Q: What is the target?

A: It is a CerR family C-terminal domain-containing protein from Proteus, possibly just one domain of the full protein.

Q: And the site?

A: It is a mostly helical surface, with hydrophobic side chains bordered by charged and polar ones. The structures and binding effects discussed here are all computed predictions rather than measurements.

Q: The target sequence is: MILREQLEPTENYELIYHNLIEPFHLRLSHLIELIDKKSDTLTTTIRAHAVIGQILGFVIARKAFLLRIDKQEMTSQLLDKIAQEISQLSVNALLTINQ

The starting binder, an 86-residue minibinder, is: SKEEVKEEFEDILELLDEEEEKAKENYEDPGEVVKLLKSALPAFYDIKVKKGDEDDEEIVEDLKLLALIVLASINIFFQLEKAINN

This is the structural model for those sequences.
Amino acid sequence: MILREQLEPTENYELIYHNLIEPFHLRLSHLIELIDKKSDTLTTTIRAHAVIGQILGFVIARKAFLLRIDKQEMTSQLLDKIAQEISQLSVNALLTINQ
Amino acid sequence: SKEEVKEEFEDILELLDEEEEKAKENYEDPGEVVKLLKSALPAFYDIKVKKGDEDDEEIVEDLKLLALIVLASINIFFQLEKAINN
């Protein structure tokens, strides 16, 4: 659903873009610029988009992931762990790149 | 059923509030963008439930995926702000 809305522009895409995608992109890009003041805007935007891509990977390939771990659904406990692991990977990568 | 969808939605909102409260104990206020991202879930729920086009399982799966985006956003923003302020 979310991926399809991003691929085929509709009124639902405008809603998802303005309320979810755009605020996330803008805030994350701003934080990345504060960490790395030497990179240009395209670089920080690509990095922000790559972080979003990690999250969307679990949206796009959720059935494959569930099959891989032999589960039928994403429980709240699993969602929390996925969010924690993605955030650790993303934050550590962003901080390490600038060192 | 609609009751099961509503219960799952309320559980997800509670999880988001708990995660935000934990973040505030360790970091500064998350800012307007986290509030905006959290507001997306009630808006999405209202649209999907009122349309009635999708079955209950599909609505719940969509809500869980949106919750994942919001949960990850909260964690990322708070950790980056902590690193910046050090």

How do they meet?

A: The binder lays its third helix along the site, with support from its second. This design is the first running best, and each variant is made from the running best and compared with it.

Q: Binder Glu61, on the third helix, only grazes target Arg62. If Glu61Ile were the only difference, would predicted binding remain the same?

A: No, it would decrease. The complex cannot be modelled with confidence, so the cause is uncertain. Isoleucine may be a poor neighbour for the charged arginine.

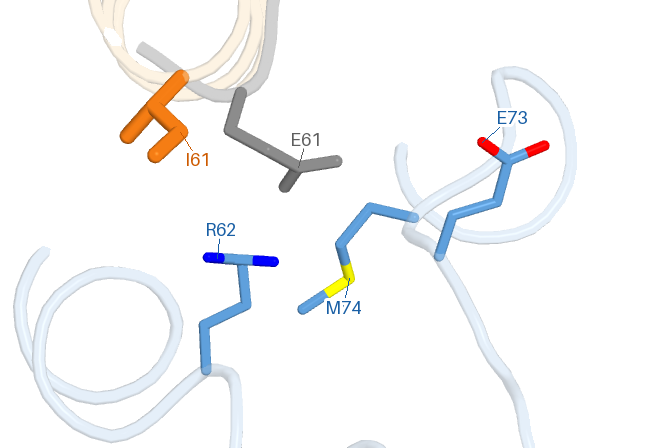
Glu61Ile is shown near target Arg62, Glu73 and Met74, with the old side chain gray, the new one orange and target residues blue. Dashes in these pictures mark polar contacts in a single prediction; the text counts only contacts that most of the models share.

Q: Binder Leu71, on the same helix, rests against target Leu79. Does Leu71Trp hurt or help predicted binding?

A: It hurts, and no reliable arrangement of the two proteins emerges. The indole ring may be too bulky for this spot.

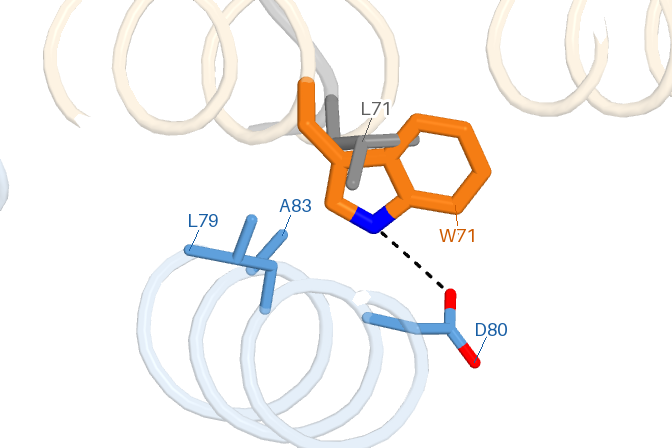
Leu71Trp is shown with target Leu79, Asp80 and Ala83.

Q: Further along, binder Glu81 forms a salt bridge with target Arg27 and touches target Leu31. Can Glu81Phe be regarded as beneficial?

A: No, it is predicted to be detrimental, with the binder's placement left in doubt. Phenylalanine cannot make the salt bridge, which may contribute.

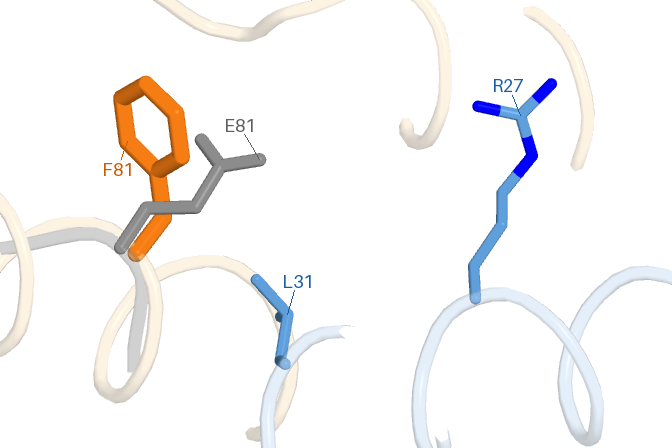
Glu81Phe is shown with target Arg27 and Leu31.

Q: Binder Ala83, near that helix's end, touches target Leu95. Does the Ala83Ser variant represent an improvement?

A: No, predicted binding is neither better nor worse. Serine keeps the contact, probably because it is nearly as small. The starting design remains the running best.

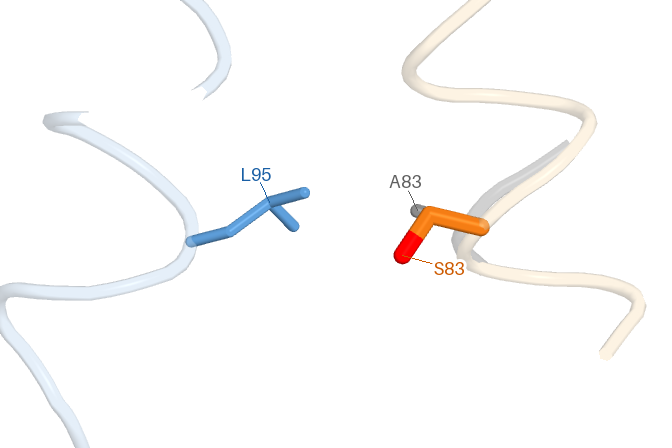
Ala83Ser is shown with target Leu95.

Q: Binder Leu15, on the first helix, brushes target Ser76. Binder Lys64, on the third, makes a salt bridge with target Glu73, hydrogen-bonds to the backbone of target Met74, and lies against that methionine and target Leu79. What happens to affinity with Leu15Trp and Lys64Trp together?

A: Predicted affinity falls, and the binding geometry becomes uncertain. Losing the lysine's polar bonds is a plausible cause, but the substitutions cannot be judged separately.

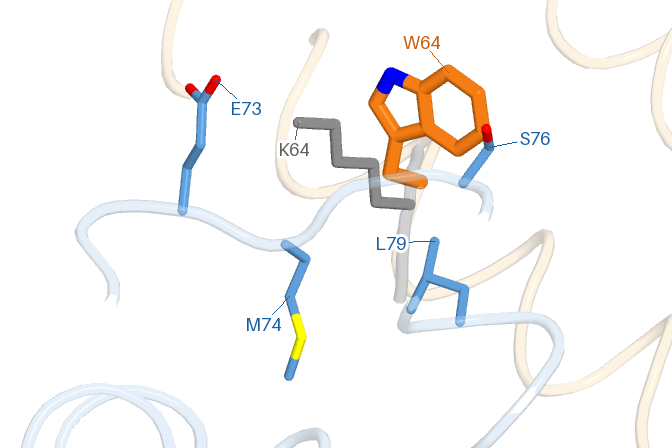
Lys64Trp is shown with target Glu73, Met74, Ser76 and Leu79.

Q: Binder Ala67, on the third helix, has no consistent target contact. Does Ala67Lys make this a weaker binder?

A: No, it is predicted to be stronger. Lysine hydrogen-bonds to target Ser76 and leans on target Leu79, so its length and polar tip seem to reach surface that alanine cannot. Elsewhere, binder Glu32 gains a salt bridge with target Arg27. Lys67 joins the running best.

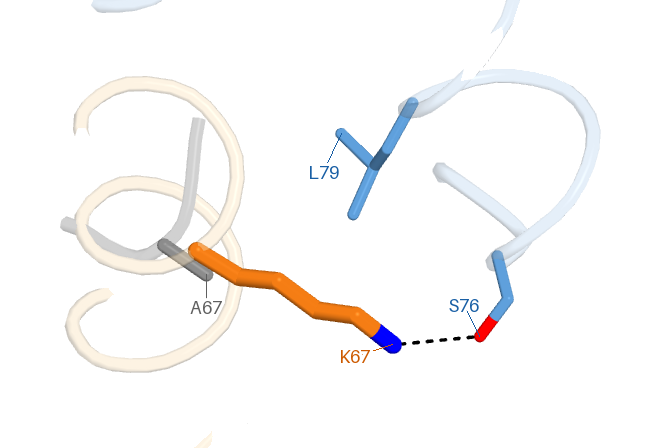
Ala67Lys is shown with target Ser76 and Leu79.

Q: Nearby, binder Leu65 sits against target Val59 and Arg62. If Leu65Asp were the only difference, would predicted binding remain the same?

A: Yes, about the same. Aspartate still touches the valine and forms a salt bridge with the arginine, perhaps making up for its smaller hydrophobic surface. The running best keeps leucine.

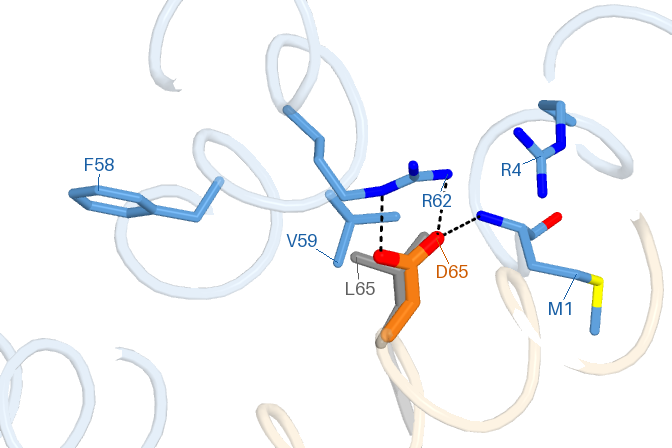
Leu65Asp is shown with target Met1, Arg4, Phe58, Val59 and Arg62.

Q: Binder Glu25, on the first helix, makes no lasting contact with the target. Does Glu25Asp hurt or help?

A: Neither, according to the prediction. Aspartate keeps the charge and also stays clear of the target. It is not carried forward.

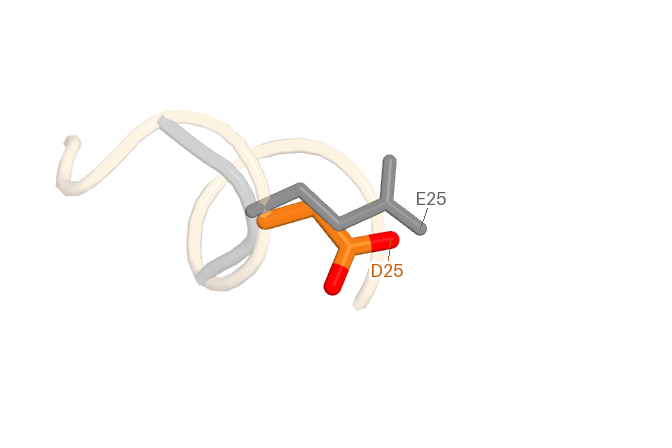
Glu25Asp is shown with no target residue close enough to draw.

Q: In the running best, binder Leu71 touches target Leu79 and Asp80, and binder Glu81 touches target Leu31. Can Leu71Ser with Glu81Tyr be regarded as beneficial?

A: No, the pair is predicted to be detrimental. Serine only skims target Asp80 and Ala83, and tyrosine finds no stable partner. Both positions lose packing, so either could be responsible.

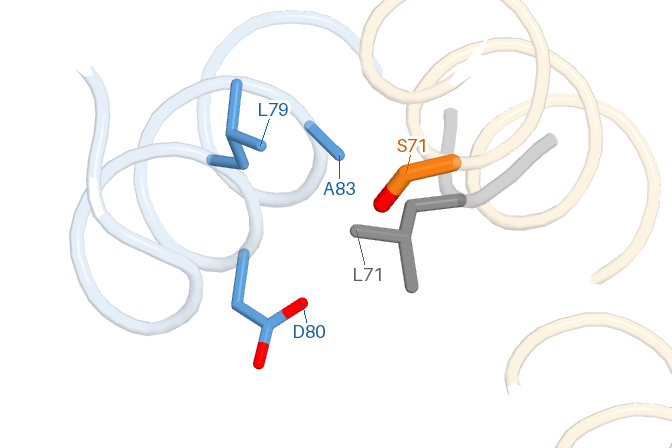
Leu71Ser is shown with target Leu79, Asp80 and Ala83.

Q: Binder Ala83 still rests on target Leu95. Does the Ala83Met variant represent an improvement?

A: No, it is a predicted regression, although methionine keeps that contact and also reaches target Ile35. The added contact may come at the price of crowding.

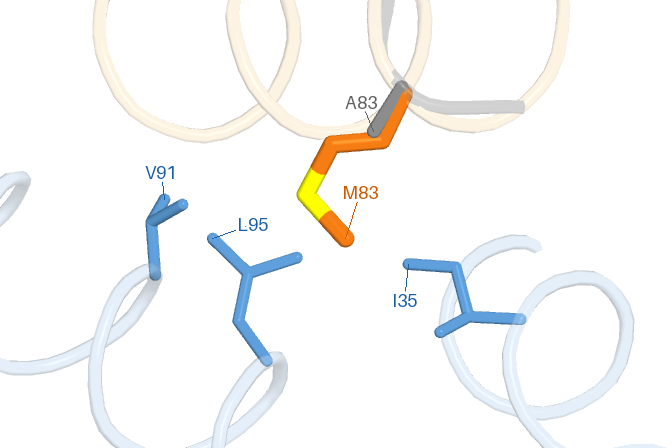
Ala83Met is shown with target Ile35, Val91 and Leu95.

Q: What happens to affinity when Ala83Leu replaces that same alanine beside target Leu95?

A: Predicted affinity falls, though the contact persists. With serine tolerated and both larger residues disfavored, size seems to matter more here than hydrophobicity. Alanine stays.

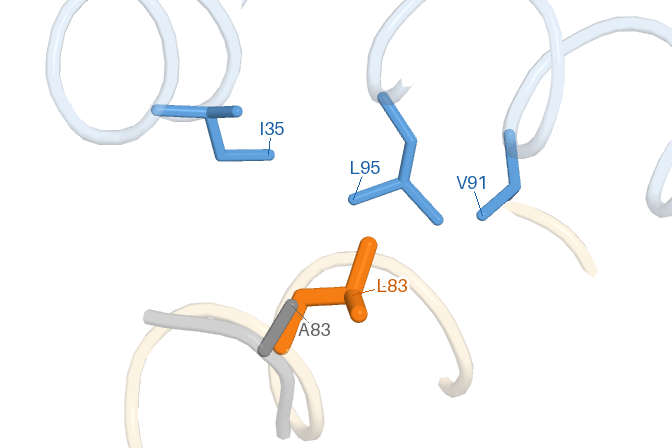
Ala83Leu is shown with target Ile35, Val91 and Leu95.

Q: On the third helix, binder Asn75 grazes target Ala83 and Ser87, while binder Gln79 lies against target Val91. Do Asn75Leu and Gln79Lys together make this a weaker binder?

A: No, a stronger one is predicted. Leucine settles against target Ala83 and Gln84, while lysine keeps the valine contact and hydrogen-bonds to target Ser87. Closer packing and the polar bond may both help, but neither substitution can be credited alone. Both enter the running best.

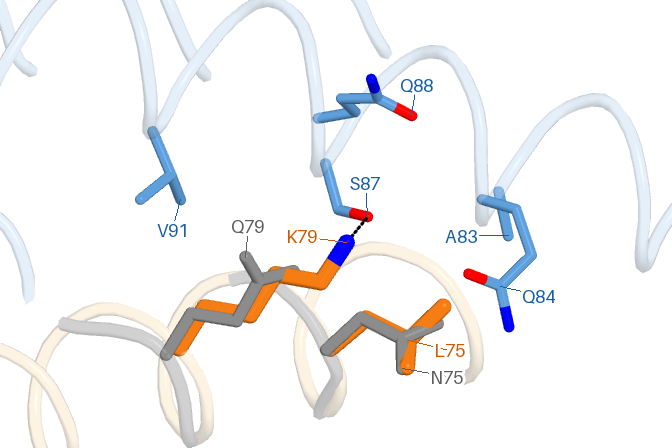
Asn75Leu and Gln79Lys are shown with target Ala83, Gln84, Ser87, Gln88 and Val91.

Q: Binder Ala40, on the second helix, touches target Leu20. If Ala40Val were the only difference, would predicted binding remain the same?

A: Yes, essentially. Valine adds a contact with target Asn19, while binder Ile47 loses one with target Ile16, possibly an even trade. Alanine is retained.

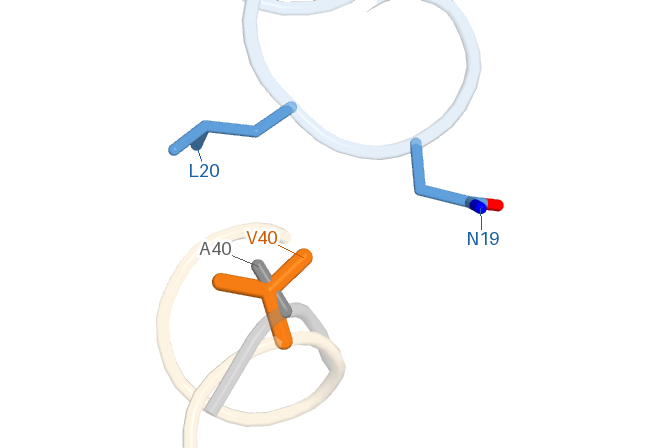
Ala40Val is shown with target Asn19 and Leu20.

Q: Binder Asp29, at the start of the second helix, has no regular partner on the target. Does Asp29Ile hurt or help?

A: It is predicted to help, and it joins the running best. The contacts do not explain why: isoleucine has no regular partner either, and binder Leu80 loses touch with target Ile35.

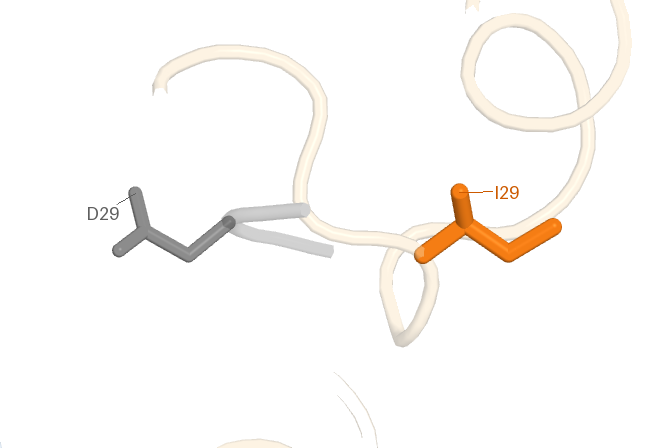
Asp29Ile is shown with the old binder laid onto the new pose and no target residue close enough to draw.

Q: Binder Leu65 still lies against target Val59 and Arg62. Can Leu65Asp be regarded as beneficial in the present running best?

A: Yes, here it is predicted to be beneficial, and it is carried forward. Aspartate makes the same valine contact and arginine salt bridge as before. This time, binder Ile29, Val33 and Leu75 also gain contacts with target Leu31, Arg27 and Ser87, respectively. Its value seems to depend on how the rest of the binder sits.

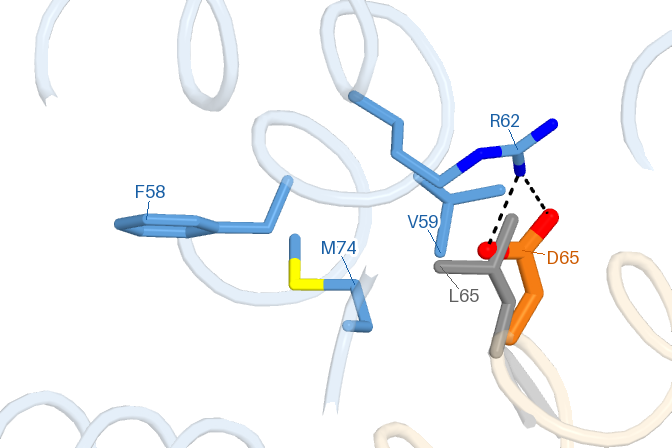
Leu65Asp is shown with target Phe58, Val59, Arg62 and Met74.

Q: Binder Glu61 now forms a salt bridge with target Arg62, but lies near the like-charged target Glu73. Does the Glu61Thr variant represent an improvement?

A: No, predicted binding is about level. Threonine rests against the arginine, and giving up both an attraction and a repulsion may balance out. Glutamate stays.

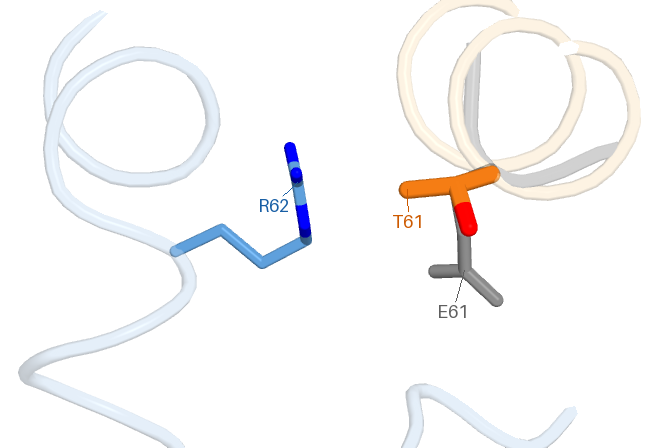
Glu61Thr is shown with target Arg62.

Q: Binder Ile69, midway along the third helix, nestles against target Ile55, Leu56 and Val59. What happens to affinity with Ile69Asp?

A: Predicted affinity falls sharply. Aspartate keeps only a glancing contact with target Ile55, and binder Lys64 loses its hydrogen bond to target Met74. Unlike at binder position 65, the acid finds no positive partner, so it probably sacrifices packing and is costly to bury.

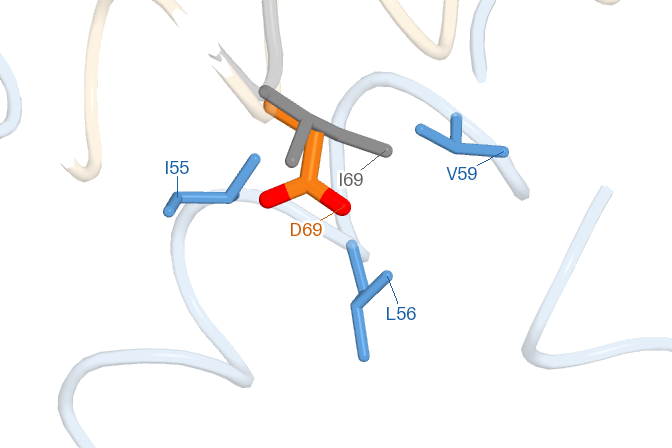
Ile69Asp is shown with target Ile55, Leu56 and Val59.

Q: Neither binder Glu25 nor binder Ile74, on the third helix, steadily touches the target. Do Glu25Asp and Ile74Lys together make this a weaker binder?

A: Yes, a far weaker one is predicted. Neither new residue engages the target, but contacts shift along the second helix, where binder Ile29, Val33 and Leu36 each lose packing. Glu25Asp alone is neutral in an earlier design, so suspicion falls on Ile74Lys, which may disturb the binder's own core. It is not tested alone, however.

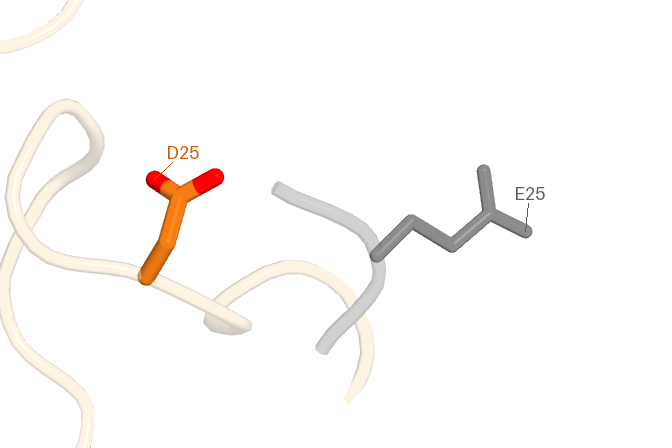
Glu25Asp is shown with the old binder laid onto the new pose and no target residue close enough to draw.

Q: Which design is best overall?

A: The one carrying Asp29Ile, Leu65Asp, Ala67Lys, Asn75Leu and Gln79Lys. It is predicted to bind far better than the starting design, with a confidently modelled interface.

Its sequence is: SKEEVKEEFEDILELLDEEEEKAKENYEIPGEVVKLLKSALPAFYDIKVKKGDEDDEEIVEDLKDLKLIVLASILIFFKLEKAINN

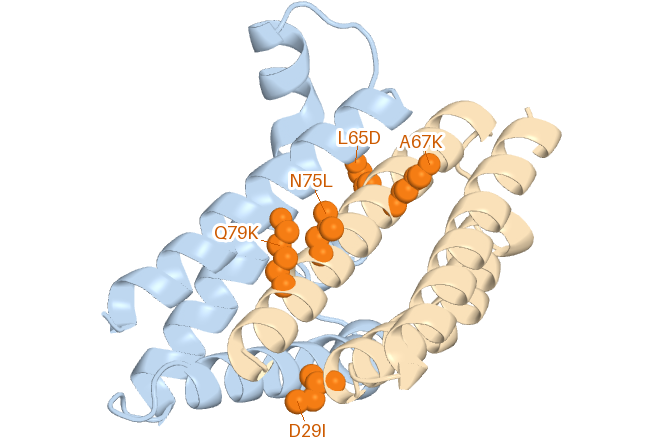
The whole final complex is shown with the target pale blue, the binder pale orange and the side chains that differ from the start as orange spheres.

Q: What does this target want from a binder?

A: The predictions favor a helix with a hydrophobic face. Binder Leu68, Ile69, Ala72 and Ile76 cover the patch around target Ile55 and Phe58, while binder Phe77, Leu80 and Ile84 gather around target Leu31. Of these, only Ile69 is tested, and the others are inferred from their contacts. Binder Leu71 and Leu75 add packing alongside.

At the edges, the predictions favor matched polar side chains: binder Lys64 by target Glu73, binder Lys67 reaching over target Leu79, and binder Lys79 by target Ser87, though its benefit is seen only together with Leu75. Binder Asp65 pairs with target Arg62 and helps in the later design. Isoleucine is preferred to aspartate at binder position 29, for unclear reasons.

The predictions argue against an acid at binder position 69, isoleucine at 61, aromatic rings at 71 or 81, and long side chains at 83. They also suggest keeping binder Ile74, since a residue can matter without touching the target.